User: The target is ribonuclease HII from Petrotogaceae.

Target sequence: MDIEYLKKYGKIIGVDEAGRGPLAGPVVAAAIEVENENQLKILEEISNDSKKLSEKKREEIYEILIKNFNYSIEIATPEEIDIYNIFSATTLAIERNLKKYNLSNAYVIIDGKNFKLSIENYECIVKGDAKSKTIGAASILAKVYRDRLMVELDKQYPEYNMKKHKGYPTKEHIKLIEENGIKEFHRITFNPIKRMIIEKNVSINKKEFSTMRLMRIGVL

Starting binder sequence: SSEVSEEQLRKMPPEELLNLLEELLPVLKQLAEYTAPPISEKAAILYREAEKVYKVFKEKYKKGEVTEEDKRKGREIYRKAMRIIRAAQERLAQ

Backbone model:
């Protein structure tokens, strides 16, 4: 599919995100541009090795991508996620990436469905990271970048063990929220965090949260 | 519902309403820059209105001169902003 778009439009831009499901941290959207068949062949070779990806192999591929391709990475913060919801916040992160490109001779292919973007020449592809090597590369960029952000968060707040669960709603993460309280990096509109706050089953310092975030869950 | 009620909004102290207006400006700017029409256009128009309301409110707040009219204008900015945000959410949920 990528070779057909490349020949028709001249360039393709693959887009994917990471981190829609976690209770904490940002959602990350990544874009990567493919300008010629040689670049596409590089991605095909990398992807053939990717079927059994270790974390170490993903890191290696990430470094190859950032050195050899025109890429972009943008985020939406927990605050933006709480204000706009997860799907709208993800769309904003995607739009922030696309603003960086000249799209006049490019076709944008995005993992997923139902994104309504401000640009004309794009397509949402269900399971696009499995169908497109260009989207697959964007997936690796988003995943590795987000994992690195969660490791940095872990250094600042080791009591939440973010490096292990990356913010996902594991039993460990939920237990640590109960023990240590809710912080500004948590998505307070997501259950079970929202329920915990409303039912007063968890510690939260409301002064650490913007008025907009608190209003989205009705707790001023 | 989970969102702040009209009663809670009307009872909001001037300091909190000032904070809310300040927080709304970057929200509206992001919507104006990064969404498709008509959402982006509505957000751009409201951003300019919100900026004017915020500047007046902030100056009067410093002087202890915030009126009920000032508060009413601030609350209306919030209501308009939420309509835009909800419209964006509904469009994207299609």
């Amino acid at each position: 599919m990528d070779i057909e778009y490349l020949k028709k439009y001249g360039k393709i831009i693959g887009v994917d995100e990471a981190g829609r499901g976690p209770l904490a941290g940002p959602v990350v959207a990544a874009a990567i541009e493919v300008e010629n068949e040689n670049q596409l062949k590089i991605l095909e070779e990398i992807s053939n090795d990717s079927k059994k990806l270790s974390e170490k192999k993903r890191e290696e591929i990430y470094e190859i991508l950032i050195k050899n391709f025109n890429y972009s990475i943008e985020i939406a913060t927990p605050e933006e996620i709480d204000i706009y919801n997860i799907f709208s916040a993800t769309t904003l992160a995607i739009e922030r990436n696309l603003k960086k490109y000249n799209l006049s001779n490019a076709y944008v292919i995005i993992d997923g469905k139902n994104f309504k973007l401000s640009i004309e020449n794009y397509e949402c592809i269900v399971k696009g990271d499995a169908k497109s090597k260009t989207i697959g590369a964007a997936s690796i960029l988003a995943k590795v970048y987000r994992d690195r952000l969660m490791v940095e968060l872990d250094k600042q707040y080791p009591e939440y063990n973010m490096k292990k669960h990356k913010g996902y709603p594991t039993k460990e993460h939920i237990k640590l929220i109960e023990e240590n309280g809710i912080k500004e990096f948590h998505r307070i509109t997501f259950n079970p965090i929202k329920r915990m706050i409303i039912e007063k089953n968890v510690s939260i310092n409301k002064k650490e949260f913007s008025t907009m975030r608190l209003m989205r869950i009705g707790v001023l | 519902s989970s969102e702040v009620s009209e009663e809670q909004l009307r009872k909001m102290p001037p300091e909190e309403l000032l904070n809310l207006l300040e927080e709304l400006l970057p929200v509206l700017k992001q919507l104006a820059e990064y969404t498709a029409p008509p959402i982006s256009e509505k957000a751009a128009i409201l951003y300019r209105e919100a900026e004017k309301v915020y500047k007046v409110f902030k100056e009067k707040y410093k002087k202890g001169e915030v009126t009920e009219e000032d508060k009413r204008k601030g609350r209306e900015i919030y209501r308009k902003a939420m309509r835009i945000i909800r419209a964006a959410q509904e469009r994207l949920a299609q």

Expert: All structures and binding outcomes discussed here are computational predictions, and none has been measured.

User: What does Glu23→Arg + Tyr34→Gln do to the binder?

Expert: It is predicted to diminish binding. In the starting baseline, Glu23 on helix 2 hydrogen-bonds to the backbone of target Thr211 and Met212, while Tyr34 rests against target Leu92, Glu95, Arg96 and Lys99. The variant has no reliable placement, so either the reversed charge or the lost aromatic ring could be responsible.

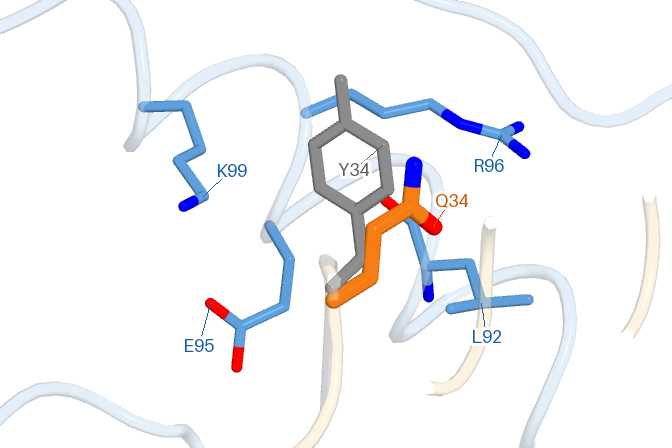
Tyr34→Gln is overlaid on the baseline pose, with the old side chain gray, the new one orange, and target Leu92, Glu95, Arg96 and Lys99 blue. These views use one predicted model apiece and draw its polar contacts as dashes; only those that persist from model to model count as bonds in the text.

User: How about Met82→Trp + Ile85→Met on helix 4?

Expert: This variant ranks lower. Binder Met82 lies against target Arg216, and Ile85 only grazes target Ile83 and Met212. The new contacts are uncertain, but a rigid indole may fit poorly where flexible methionine can adapt.

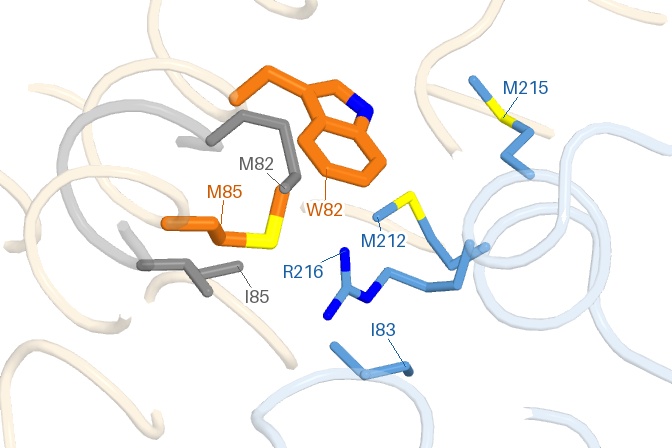
Met82→Trp + Ile85→Met is shown with target Ile83, Met212, Met215 and Arg216.

User: And Val27→Gln + Ala36→Gln?

Expert: Predicted binding is weaker. Val27 on helix 2 meets target Ile83 and Tyr84, and Ala36 in a binder loop touches target Ser118. No dependable pose emerges. A polar amide plausibly suits the hydrophobic patch less well than valine, though the two replacements are not separated.

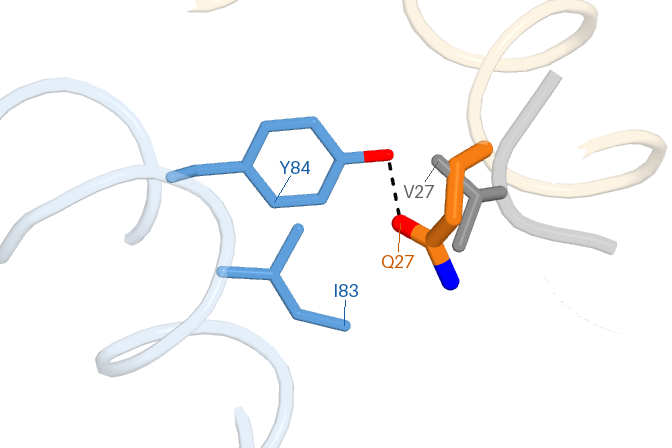
Val27→Gln appears beside target Ile83 and Tyr84.

User: What happens with Asn19→Leu + Tyr34→Arg?

Expert: The pair ranks worse. Asn19 on helix 2 hardly reaches target Thr211, whereas binder Tyr34 has broad contact. Arginine there would bring positive charge near target Arg96 and Lys99, so repulsion is possible, but there is no trustworthy pose to confirm it.

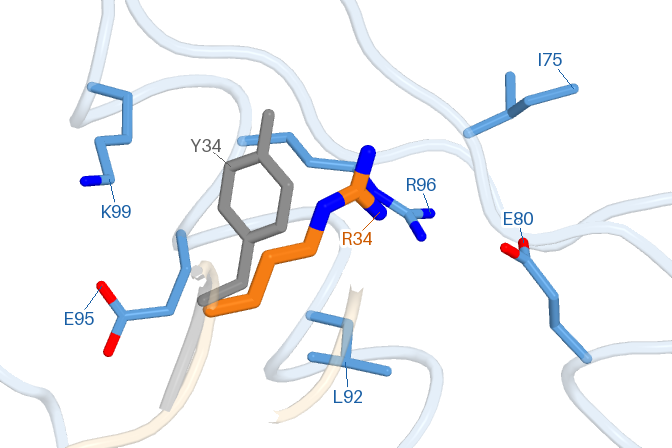
Tyr34→Arg is laid onto the baseline pose near target Leu92, Glu95, Arg96 and Lys99.

User: How does Glu23→Ser + Ala36→Ile fare?

Expert: It is predicted to bind worse. Serine may be too short to keep glutamate's hydrogen bonds to the backbone of target Thr211 and Met212, while isoleucine adds a branched side chain near target Ser118. With the complex unresolved, either could matter.

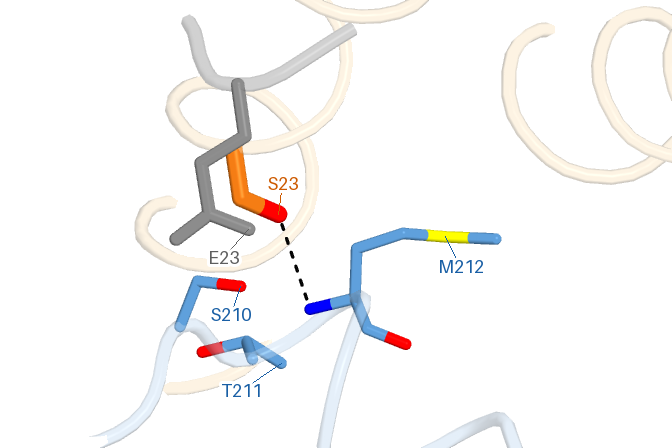
Glu23→Ser is drawn with target Ser210, Thr211 and Met212.

User: What about Leu31→Lys + Thr35→Trp?

Expert: This ranks below the baseline. Leu31 on helix 2 leans on target Tyr84, and the binder's loop residue Thr35 just brushes target Leu92 and Ser118. The variant cannot be placed with confidence. Putting a charge into a hydrophobic contact may be costly, as may enlarging the loop residue.

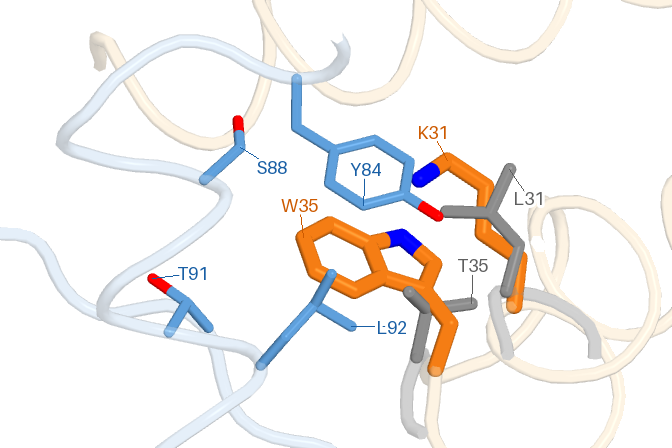
Leu31→Lys + Thr35→Trp is superimposed on the baseline pose beside target Tyr84, Ser88, Thr91 and Leu92.

User: What does Ala88→Trp do?

Expert: It is predicted to diminish binding. Ala88 on helix 4 makes only faint contact with target Ser88. Tryptophan offers much more surface, but this variant has no reliable pose, and the contacts do not explain the result.

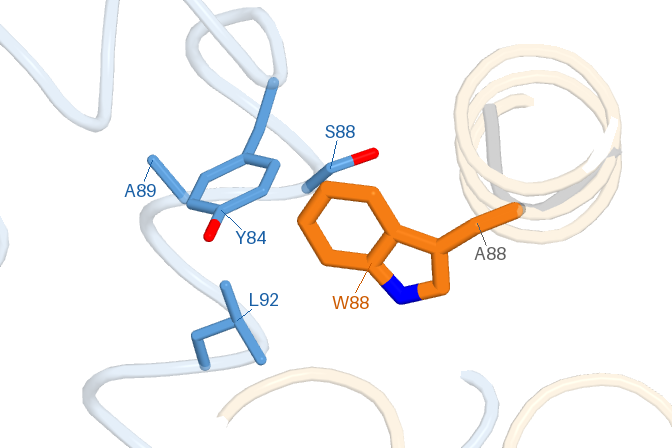
Ala88→Trp is overlaid on the baseline pose with target Tyr84, Ser88, Ala89 and Leu92.

User: And Ile85→Tyr?

Expert: The variant ranks lower. Binder Ile85 sits just within reach of target Ile83 and Met212. Tyrosine's position is uncertain, but its longer ring and polar hydroxyl may be hard to accommodate between those hydrophobic side chains.

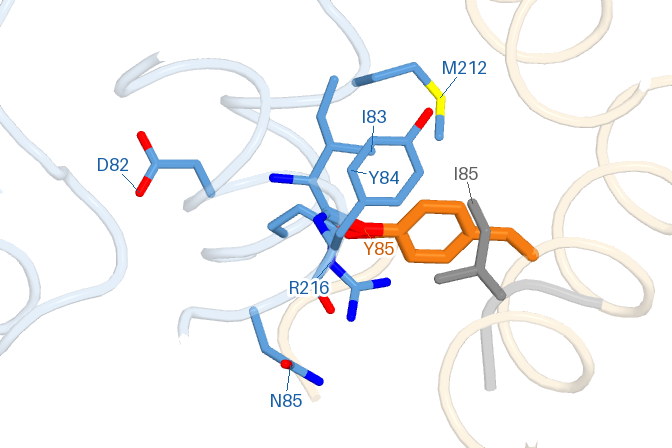
Ile85→Tyr is shown near target Ile83, Tyr84, Asn85, Met212 and Arg216.

User: How does Val27→Asn + Gln30→Asp compare?

Expert: Predicted binding is weaker, so the starting design remains the baseline. On helix 2, Gln30 hydrogen-bonds to target Arg96, and Val27 covers target Ile83 and Tyr84. No convincing complex is predicted. Both variants with an amide at binder position 27 rank lower, suggesting a hydrophobic preference, although each includes another replacement.

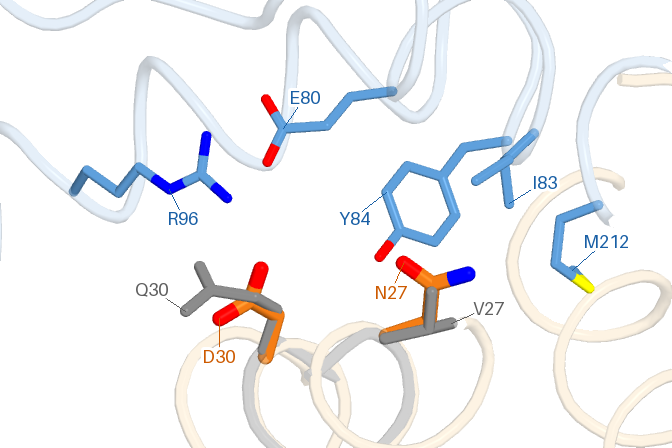
Val27→Asn + Gln30→Asp is laid onto the baseline pose near target Glu80, Ile83, Tyr84 and Arg96.

User: What about Ser2→Gly?

Expert: It is predicted to boost binding and becomes the baseline. Ser2, in the binder's N-terminal loop, hydrogen-bonds to target Lys194 and pairs backbone to backbone with target Gly218. Glycine keeps only the backbone bond. Losing a contact does not explain a gain, but glycine's flexibility may let the loop settle with less strain.

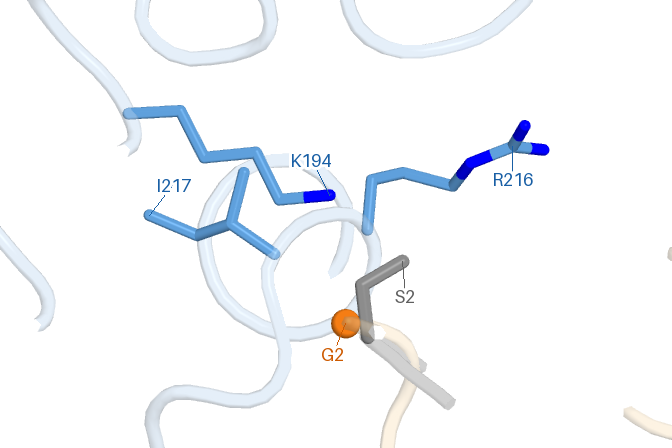
Ser2→Gly appears with target Lys194, Arg216 and Ile217.

User: What comes of Gly2→Tyr + Met82→Arg?

Expert: It ranks far worse. In the baseline, Gly2 bonds to the backbone of target Gly218, and Met82 contacts target Arg216. The variant has no credible placement. Tyrosine could restrict the loop, and arginine would set like charges side by side.

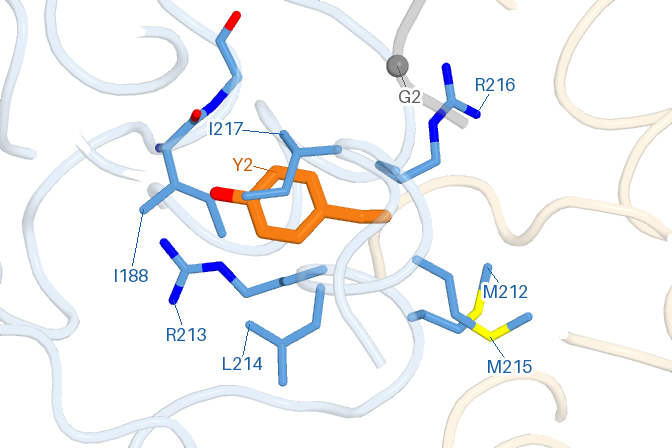
Gly2→Tyr is overlaid on the baseline pose near target Ile188, Thr189 and Met212 through Ile217.

User: And Ala88→Trp + Arg91→Tyr?

Expert: Predicted binding is far stronger, and both replacements enter the baseline. Before, these helix 4 positions only skim target Ser88 and Lys116. Now Trp88 lies against target Tyr84 and Ser88, and Tyr91 against target Lys116, whose long hydrocarbon stem can suit an aromatic ring. Removing arginine may also relieve charge repulsion. Since Ala88→Trp alone ranks lower in the starting design, its value seems to depend on context, perhaps Tyr91 or the Gly2 now present.

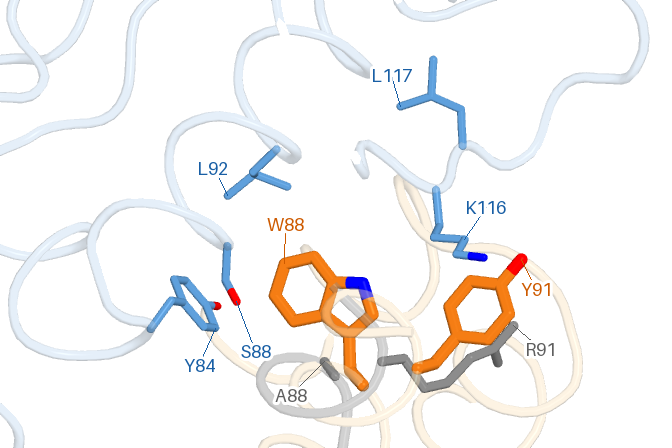
Ala88→Trp + Arg91→Tyr is drawn with target Tyr84, Ser88, Leu92, Lys116 and Leu117.

User: What does Leu24→Arg do?

Expert: This variant is predicted to bind far worse. Leu24 on helix 2 makes a hydrophobic contact with target Met212, and with arginine no dependable pose remains. As the only replacement, it suggests that this spot tolerates a long, charged side chain poorly.

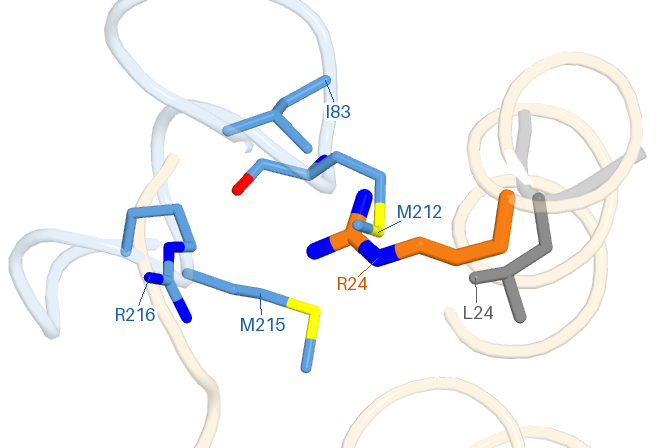
Leu24→Arg is superimposed on the baseline pose with target Ile83, Met212, Met215 and Arg216.

User: How about Ala36→Met + Tyr78→Phe?

Expert: The pair ranks higher and is carried forward. Met36 extends the binder loop's contact from target Ser118 to Leu117 as well. On helix 4, Phe78 keeps tyrosine's contacts with target Met212 and Met215 while shedding a hydroxyl, which may suit those nonpolar neighbors. Elsewhere, binder Gln30 trades its hydrogen bond with target Arg96 for bonds to Glu80 and Tyr84, and binder Gly2 loses its backbone bond to target Gly218. Neither replacement can take sole credit.

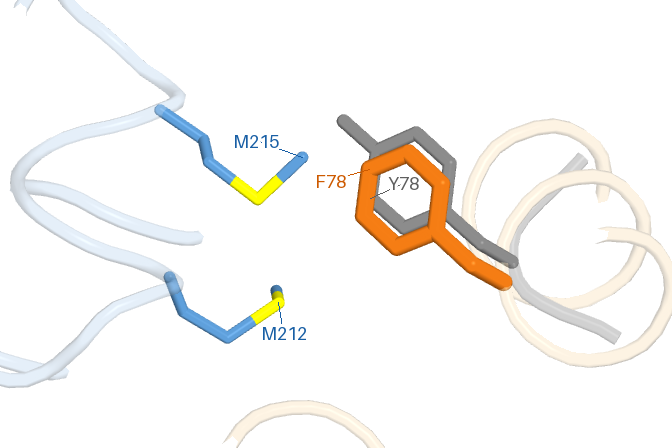
Tyr78→Phe is shown beside target Met212 and Met215.

User: What happens with Val4→Trp + Gln30→Asn?

Expert: It is predicted to bind better, making it the new baseline. Trp4 in the binder's N-terminal loop keeps valine's contact with target Met215 and adds a hydrogen bond between their backbones. The shorter Asn30 retains hydrogen bonds to target Glu80 and Tyr84 and also engages Arg96, as an amide can both donate and accept. Nearby, binder Val27 gains contact with target Ile83 and a backbone hydrogen bond to target Tyr84. The benefit could come from either site.

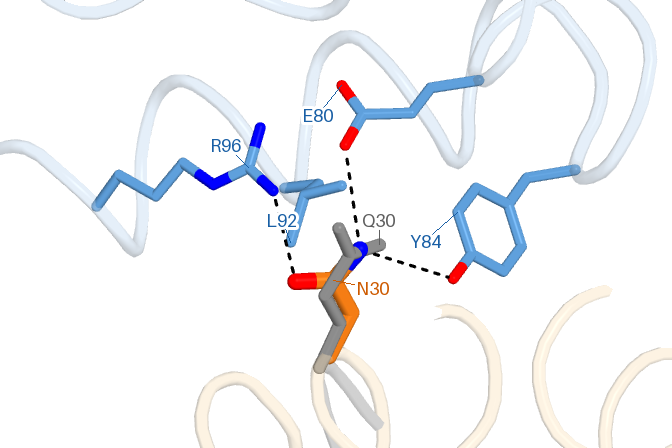
Gln30→Asn appears among target Glu80, Tyr84, Leu92 and Arg96.

User: And Leu20→Tyr?

Expert: That replacement ranks worse. Tyrosine on helix 2 touches the same target residues as leucine: Thr211, Met212 and Met215. However, binder Phe78 loses contact with both methionines, while binder Val27 picks up target Met212. The larger ring may crowd a neighbor off the patch they share.

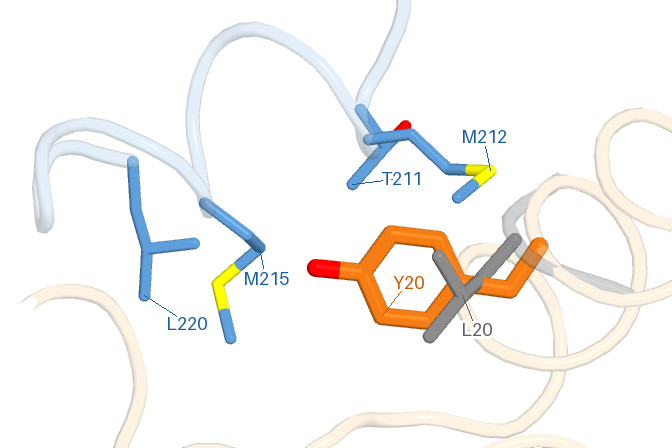
Leu20→Tyr is drawn with target Thr211, Met212, Met215 and Leu220.

User: How does Gln89→Leu + Tyr91→Arg fare?

Expert: Predicted binding is weaker. Gln89 on helix 4 hydrogen-bonds to the backbone of target Tyr84 and touches target Asn85. Leucine contacts Tyr84, but its side chain cannot make that bond. Arg91 gives up most of tyrosine's contact with target Lys116. Farther away, binder Trp4 and Gln8 lose their bonds to the backbone of target Met215 and Gly218, respectively, and binder Leu20 leaves target Met212. Both replacements may contribute.

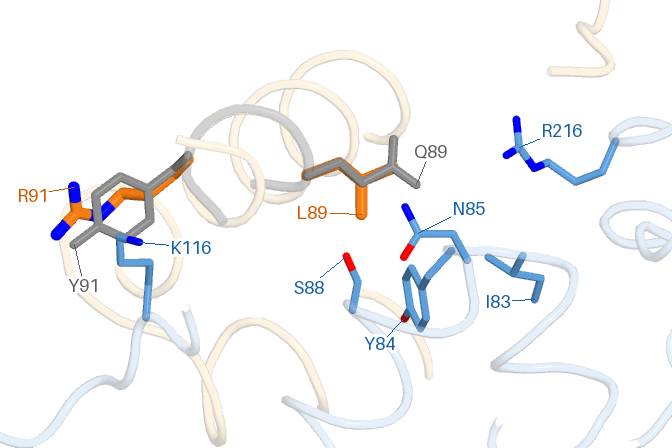
Gln89→Leu + Tyr91→Arg is shown near target Tyr84, Asn85, Ser88 and Lys116.

User: What about Gln8→Asn?

Expert: It ranks about the same, and the baseline keeps Gln8. On helix 1, glutamine hydrogen-bonds to the backbone of target Gly218, whereas the shorter asparagine rests against target Leu220. One contact may roughly offset the other.

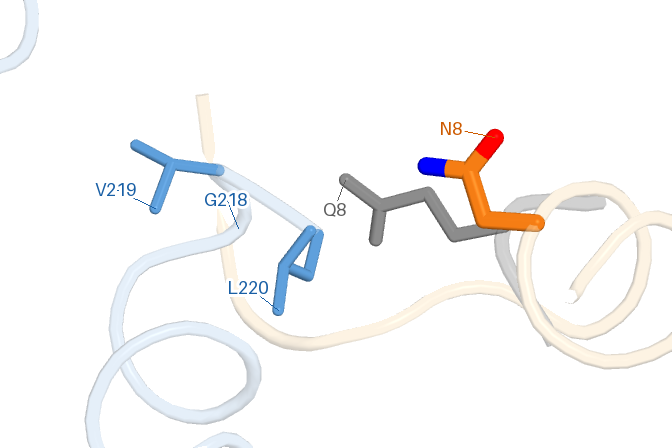
Gln8→Asn appears beside target Gly218, Val219 and Leu220.

User: Which design ranks highest overall?

Expert: The one carrying Ser2→Gly + Val4→Trp + Gln30→Asn + Ala36→Met + Tyr78→Phe + Ala88→Trp + Arg91→Tyr. It is predicted to bind far better than the start, and its interface is modelled with confidence.

Its sequence: SGEWSEEQLRKMPPEELLNLLEELLPVLKNLAEYTMPPISEKAAILYREAEKVYKVFKEKYKKGEVTEEDKRKGREIFRKAMRIIRAWQEYLAQ

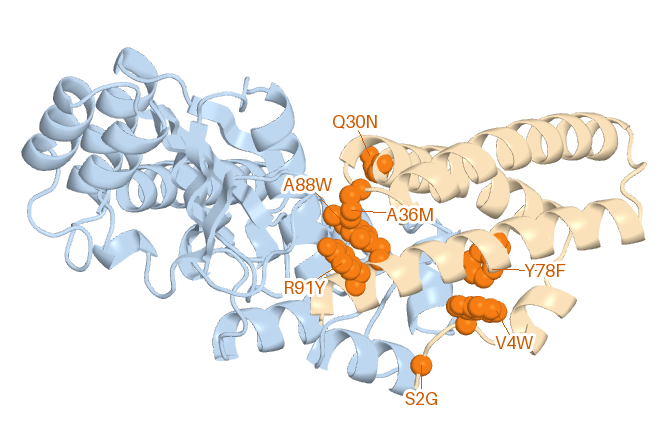
The whole final complex shows the target in pale blue and the binder in pale orange, with side chains that differ from the start as orange spheres.

User: What does this target want from a binder?

Expert: The predictions favor nonpolar cover for target Met212 and Met215, supplied by binder Trp4, Leu20, Leu24 and Phe78. Around target Tyr84, they favor hydrophobic Val27, Leu31 and Ile85, with Trp88 accompanied by Tyr91 against target Lys116. Binder Tyr34 lays a ring along target Leu92 and Arg96, while flexible Met36 and Met82 reach target Leu117 and Arg216, respectively.

The favored polar residues have specific partners: Glu23 for the backbone of target Thr211 and Met212, Asn30 for target Glu80, Tyr84 and Arg96, and Gln89 for the backbone of target Tyr84.

Single replacements argue against arginine at binder position 24 and tyrosine at 20 or 85. Paired variants argue more tentatively against amides at 27, positive charge at 31, 34 or 82, and giving up the hydrogen bonds at 23 or 89.